Substitutions in a minibinder against Sporosarcina pullulanase

The target was pullulanase from Sporosarcina, possibly a single domain of it.

Target sequence: MNITQHTVSELKDPTGILTGKRYEFHLFLEFEEDDELLEEDAAGIRTIYVVDGEVDKIIASYFFKKGTEQALDFELEEQESEAVLAFCRENTEKVEETSTNN

Starting binder sequence: SMSEKERRREEAEQRFLELAAILRKRFLTPEQPEGIMRELREAASAVPPDNVIMQEILEAFRERAEALAAQ

Predicted starting complex, target first:
């Protein structure tokens, strides 16, 4: 999996019913020229990453279309899901590490 | 017209948040909010399935209501 760019933002829970923090990631991928996902105009993977104490997990992950962010009808394989989780974990940790001065 | 679809979506999301705040408060008491849960599900049916956070909030309320009923 070749992630060329990503964005991350925190999804807020205005009701306070959910525990933990949720982050929306857009992972932009480079696809092989003969990849079926490229024919479907896929841009990458949209994922919702949850951190709840020492537990982390992905609660939504799907390929999305360029421009519209429309979900594509392709399943992530287990290996792809594992790579996405590892990426989100690494890239959320960096944000928190640099948040405090003093 | 695109603005109308977005406005309806925002109104449904706002109603969902208002009902969710009421339900959250009721779960701090031993009352059974079954009627409110039905209304919450009905309001949430207008929220698009790709609104993951609102769907997760609805599921959290449902789980808590089921746990109370099992006591």
């Amino acid at each position: 999996m070749n992630i060329t760019q990503h964005t991350v933002s925190e999804l807020k829970d205005p009701t306070g019913i959910l525990t933990g923090k949720r982050y929306e990631f857009h992972l932009f991928l480079e696809f092989e020229e003969d990849d079926e996902l490229l024919e479907e105009d896929a841009a990458g993977i949209r994922t919702i990453y949850v951190v709840d104490g020492e537990v982390d997990k992905i609660i939504a992950s799907y390929f999305f279309k360029k421009g519209t962010e429309q979900a594509l009808d392709f399943e992530l394989e287990e290996q792809e899901s594992e790579a996405v989780l590892a990426f989100c974990r690494e890239n959320t940790e960096k944000v928190e590490e640099t948040s405090t001065n003093n | 017209s695109m603005s109308e679809k977005e406005r309806r979506r925002e109104e449904a999301e706002q109603r969902f948040l208002e009902l969710a705040a009421i339900l959250r408060k009721r779960f701090l008491t031993p009352e059974q909010p079954e009627g409110i849960m039905r209304e919450l599900r009905e309001a949430a049916s207008a929220v698009p399935p790709d609104n993951v956070i609102m769907q997760e909030i609805l599921e959290a309320f449902r789980e808590r209501a089921e746990a109370l009923a099992a006591q």

Every structure and every verdict on binding came from prediction, not measurement.

1. The first candidate carried A20H, D50W and V52E. In the starting design, which served as the initial reference, V52 packed against target I48, I59 and A60, while A20 and D50 grazed target T15 and R46, respectively. The substitutions made for a worse predicted binder and were dropped. The candidate could not be placed reliably, but a charge at position 52 probably suited that hydrophobic patch poorly.

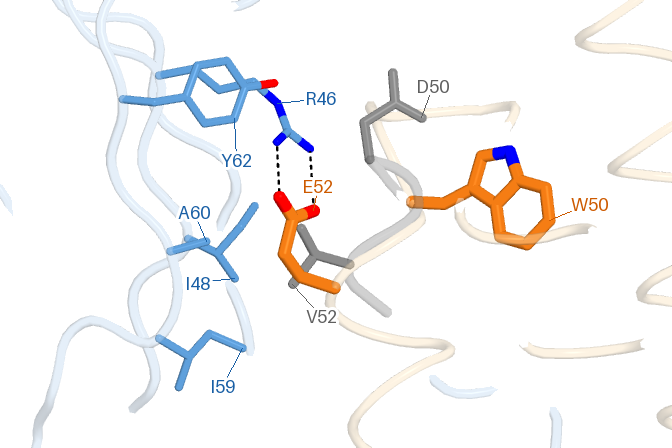
V52E and D50W are shown near target R46, I48, I59 and A60, with old side chains gray, new ones orange and target residues blue. In every panel, a dashed line is a polar contact in that particular model; a bond that most other predictions lack is treated as absent in the text.

2. L17E, E56L and F61P replaced residues that all touched the target: L17 at P14, E56 at L18 and through a salt bridge at R22, and F61 at I17. The outcome was a large loss of predicted binding, and the reference stood. No dependable complex emerged. Proline may have distorted binder helix 3, and glutamate may have spoiled a nonpolar contact.

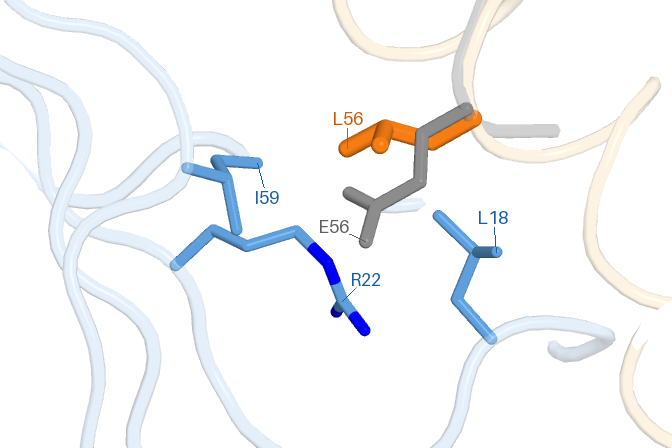
E56L is shown with target L18, R22 and I59.

3. R9D, R24Y and R64K replaced three arginines. R9 had no stable target contact, while R24 and R64 hydrogen-bonded to the target backbone at T15 and I17 and packed against target G16 and I17, respectively. Benchmarked against the reference, the candidate ranked about equally for predicted binding and was not adopted. Y24 lay against target G16 and I17, K64 only brushed I17, and D9 found no partner. Binder I53 exchanged target R22 for D13, and binder F61 reached target T15. The new packing may have offset the lost hydrogen bonds.

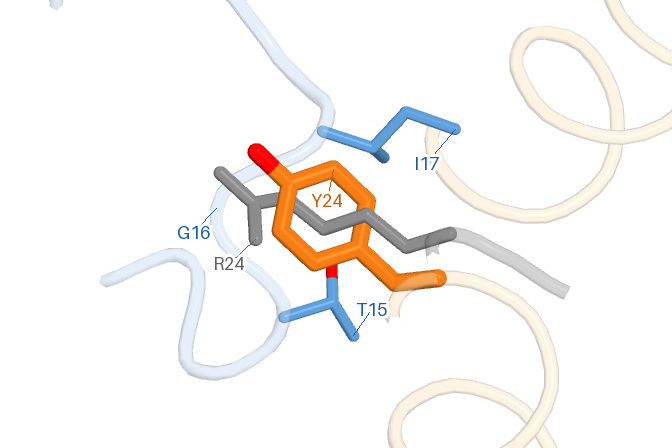
R24Y is shown with target T15, G16 and I17.

4. R24K and F61K put lysines where R24 had met target T15 and G16 and where F61 had covered target I17. With the reference as the baseline, the pair lowered predicted affinity and was discarded. The binding geometry was uncertain, but a charged, flexible lysine was probably a poor replacement for an aromatic ring beside isoleucine.

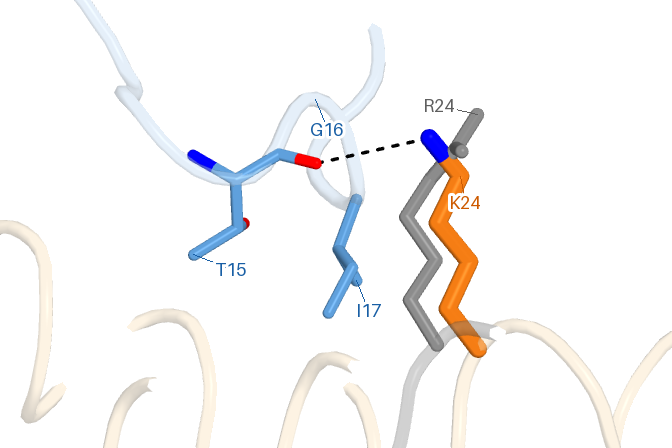
R24K is shown with target T15, G16 and I17.

5. E56D, I57T and R64V shortened three side chains in helix 3. E56 had contacted target L18 and R22, I57 target D13, T15, I17 and L18, and R64 target I17. Together they made for a far worse predicted binder, leaving the reference in place. No trustworthy arrangement was found. The smaller, more polar threonine may have failed to cover the target loop, although its effect was not isolated.

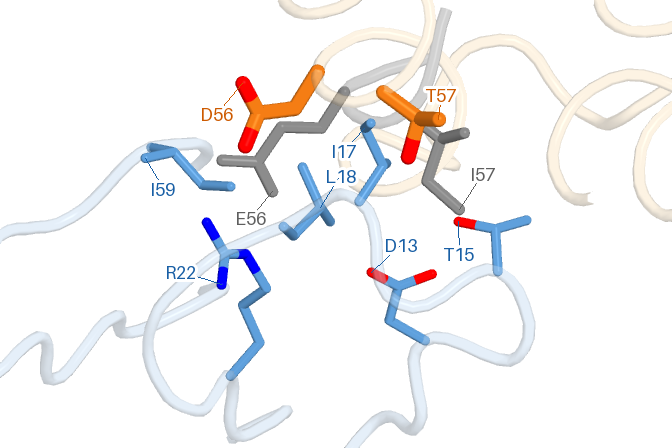
I57T and E56D are laid onto the earlier design's pose near target D13, T15, I17, L18 and R22.

6. A20H, R24P and R64T altered residues along the same target loop. A20 had lightly touched target T15, and the arginines had hydrogen-bonded to the loop's backbone. The computed outcome was a large loss of binding, and none was kept. New contacts could not be assigned. Proline within helix 1 and the removal of both hydrogen-bonding side chains were plausible causes.

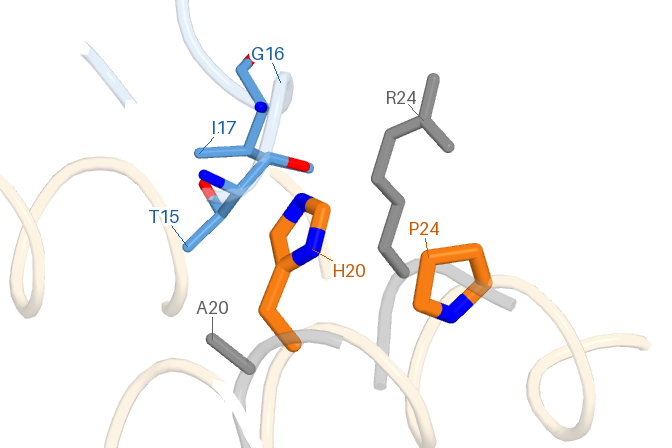
R24P and A20H are laid onto the earlier design's pose near target T15, G16 and I17.

7. R24Y and E56A replaced the arginine bonded to the backbone of target T15 and the glutamate paired with target R22. The candidate ranked higher for predicted binding and became the reference. Y24 packed against target I17, and A56 against target L18 and R22. Binder V52 left target I59 and A60, binder I53 left target R22, and both reached target L11, while binder L17 added target T15. The salt bridge was thus dispensable here, and nonpolar packing may have seated the binder better. Neither substitution could be credited alone.

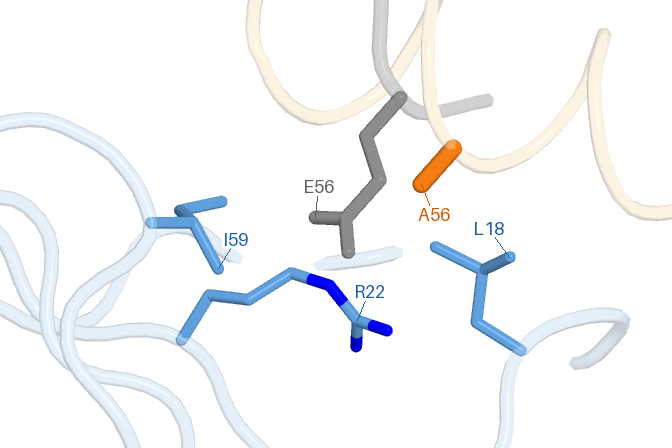
E56A is shown with target L18, R22 and I59.

8. L17I and A20I placed two isoleucines in helix 1, where L17 had rested on target P14 and T15 and A20 had skimmed target I17. They sharply lowered predicted affinity relative to the reference and were rejected. The complex was poorly defined. Beta-branched side chains hold their bulk near the backbone and may have crowded the target loop.

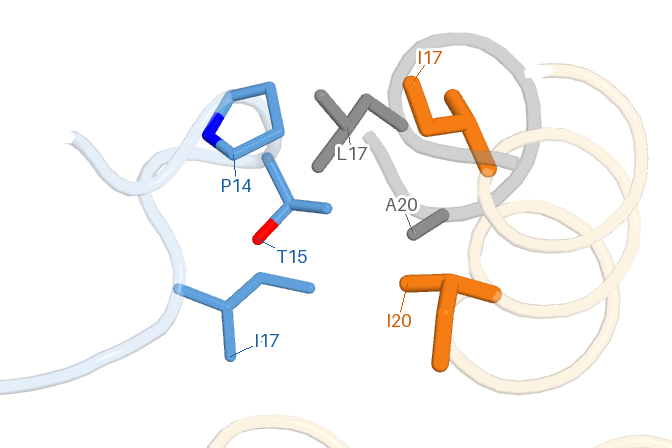
L17I and A20I are shown with target P14, T15 and I17.

9. The next candidate combined A21V, A56H and I57Q. A21 had grazed target T15 and I17, A56 had met target L18 and R22, and I57 had met target L18. The set made for a much worse modelled binder, and the reference was retained. No reliable placement resulted. Enlarging the alanines may have obstructed the approach, while glutamine probably matched the target leucine poorly.

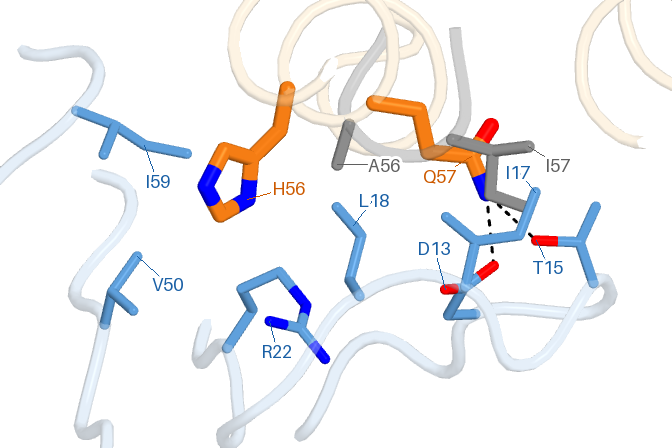
I57Q and A56H are shown with target T15, I17, L18 and R22.

10. L17H, A20K and I57K introduced polar or charged groups where the old residues had touched target P14 and T15, I17 (lightly), and L18, respectively. The outcome was a large predicted loss of binding, and all were dropped. The binder's position was unresolved, but burying lysines against this nonpolar surface would probably have been costly.

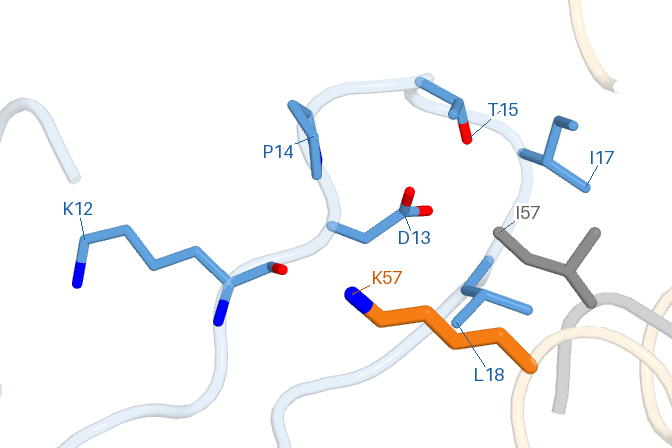
I57K is laid onto the earlier design's pose near target D13, T15, I17 and L18.

11. A21I and I53T enlarged one side chain and shrank another. A21 had just reached target T15 and I17, whereas I53 had nestled among target L11, K12, D13 and L18. The candidate ranked far below the reference for predicted binding and was set aside. Its contacts were uncertain. Threonine may have underfilled the space between the target leucines, or I21 may have crowded the loop.

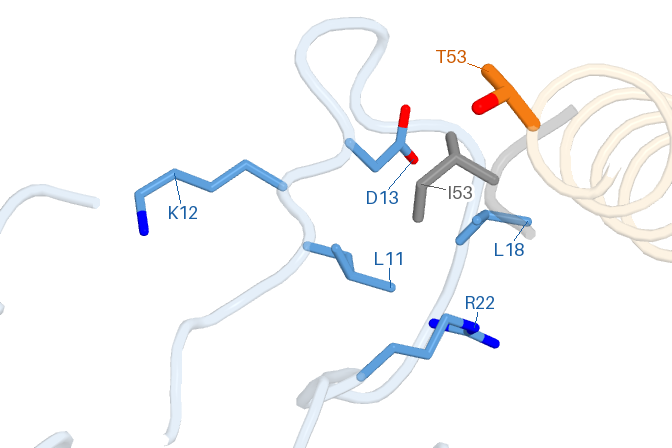
I53T is laid onto the earlier design's pose near target L11, K12, D13 and L18.

12. R9D and I22E in helix 1 and E34P in helix 2 changed residues with no persistent target contact. The substitutions raised predicted affinity, and all three entered the reference. The new residues also lacked stable contacts, so the interface did not explain the gain. An effect on the binder's fold or charge was possible.

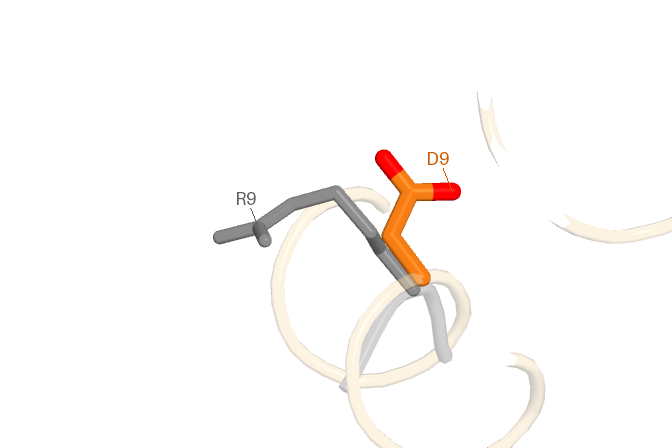
R9D is shown, with no target residue close enough to be drawn.

13. E13Y in helix 1, L28E in a loop and P33Y in helix 2 also replaced residues without a lasting partner on the target. The outcome was a gain in predicted binding, and this candidate became the reference. Y13 brushed target K12, while E28 and Y33 remained unengaged. So slight a contact hardly explained the result, which may instead have reflected the binder's own conformation.

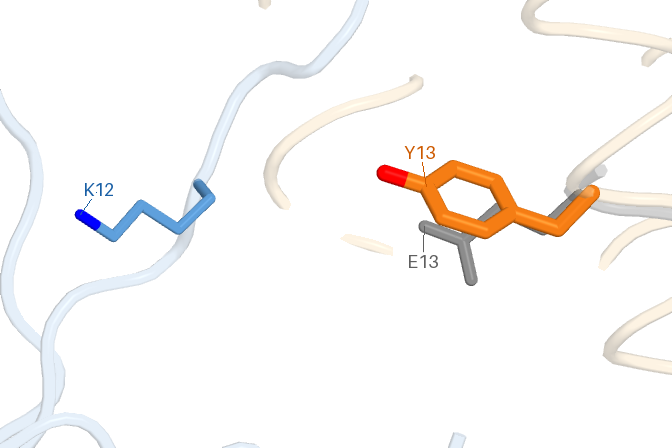
E13Y is shown with target K12.

14. A46P in helix 2 and E63A in helix 3 altered positions that did not consistently touch the target. The candidate ranked about equally with the reference for predicted binding and was not carried forward. Neither new residue formed a stable contact, which fitted the lack of change.

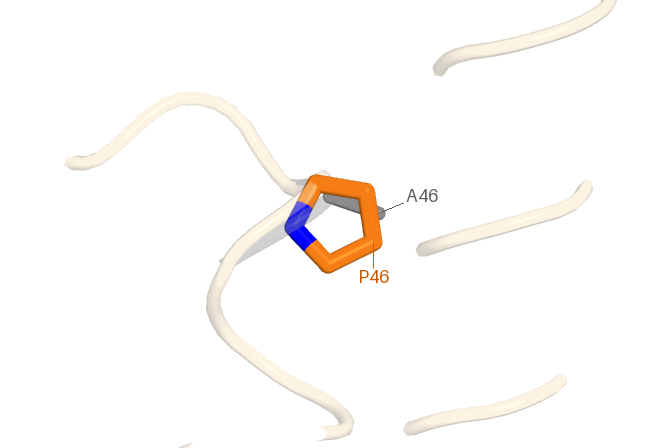
A46P is shown, with no target residue near enough to be drawn.

15. E39R and R41L in helix 2 and E66L in helix 3 replaced charged residues with no regular target contact. They kept predicted affinity near baseline, and the reference was unchanged. The new side chains did not engage the target either, so the leucines presumably added no useful packing.

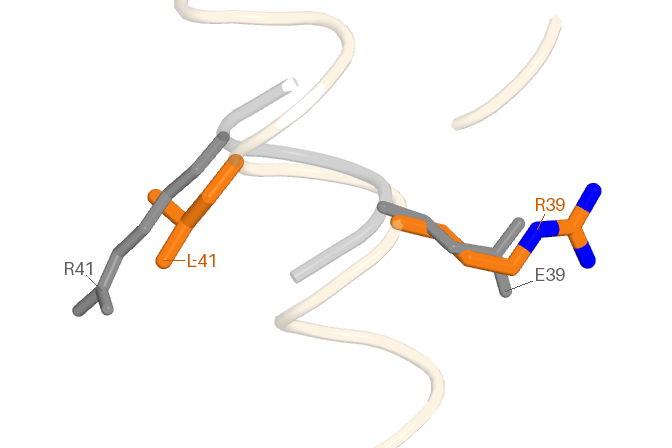
E39R and R41L are shown, with no target residue close enough to be drawn.

16. V52E and I57T made two hydrophobic positions more polar. V52 had packed against target L11 and I48, and I57 against target L18. The pair made for a far worse predicted binder and was rejected. The binder shifted: E52 only grazed target A60 and Y62, T57 scarcely reached target L18, and I53 lost target K12. Weakened hydrophobic packing was the likely reason, consistent with candidates 1 and 5, although neither substitution was tried alone.

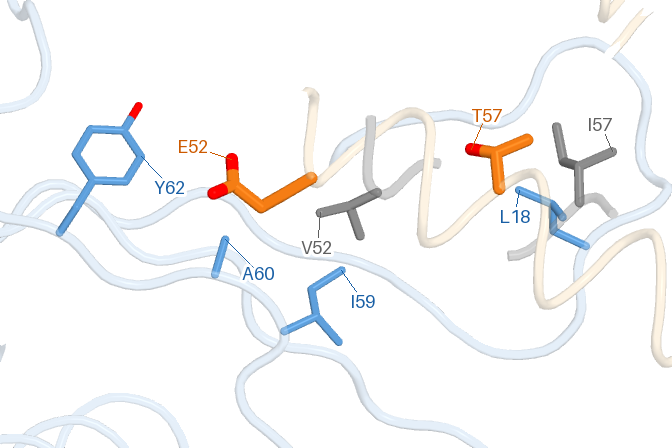
V52E and I57T are shown near target L18, I59, A60 and Y62, with the old binder laid onto the new pose.

The best design was candidate 13, which carried R9D, E13Y, I22E, R24Y, L28E, P33Y, E34P and E56A. It ranked far above the starting design for predicted binding, and its interface was modelled with confidence.

Final binder sequence: SMSEKERRDEEAYQRFLELAAELYKRFETPEQYPGIMRELREAASAVPPDNVIMQAILEAFRERAEALAAQ

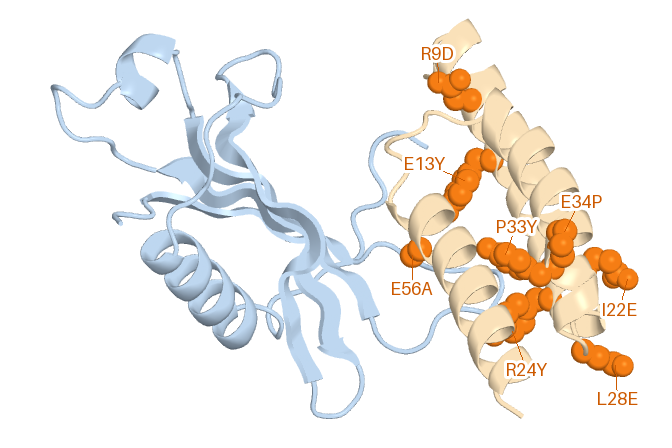
The final complex is shown with the target pale blue, the binder pale orange and side chains that differ from the start as orange spheres.

The predictions favored a largely nonpolar binder face against the target loop from L11 to L18. In binder helix 3, they favored aliphatic side chains: V52 against target L11 and I48, I53 against target L11, K12, D13 and L18, and I57 against target L18. A small A56 sufficed beside target L18, without a salt bridge. The aromatic binder residues Y24 and F61 covered target I17. In helix 1, L17 lay against target P14 and T15, and the small A21 against target T15.

The predictions disfavored candidates with polar or charged residues at binder positions 17, 52, 53, 57 or 61, bulkier residues at 20 or 21, or proline at 24 or 61. Because substitutions were always made in groups, these preferences remained inferences for any single position. Two of the gains came with almost no change in contacts, so the predictions also favored exploring positions outside the interface while leaving its hydrophobic center intact.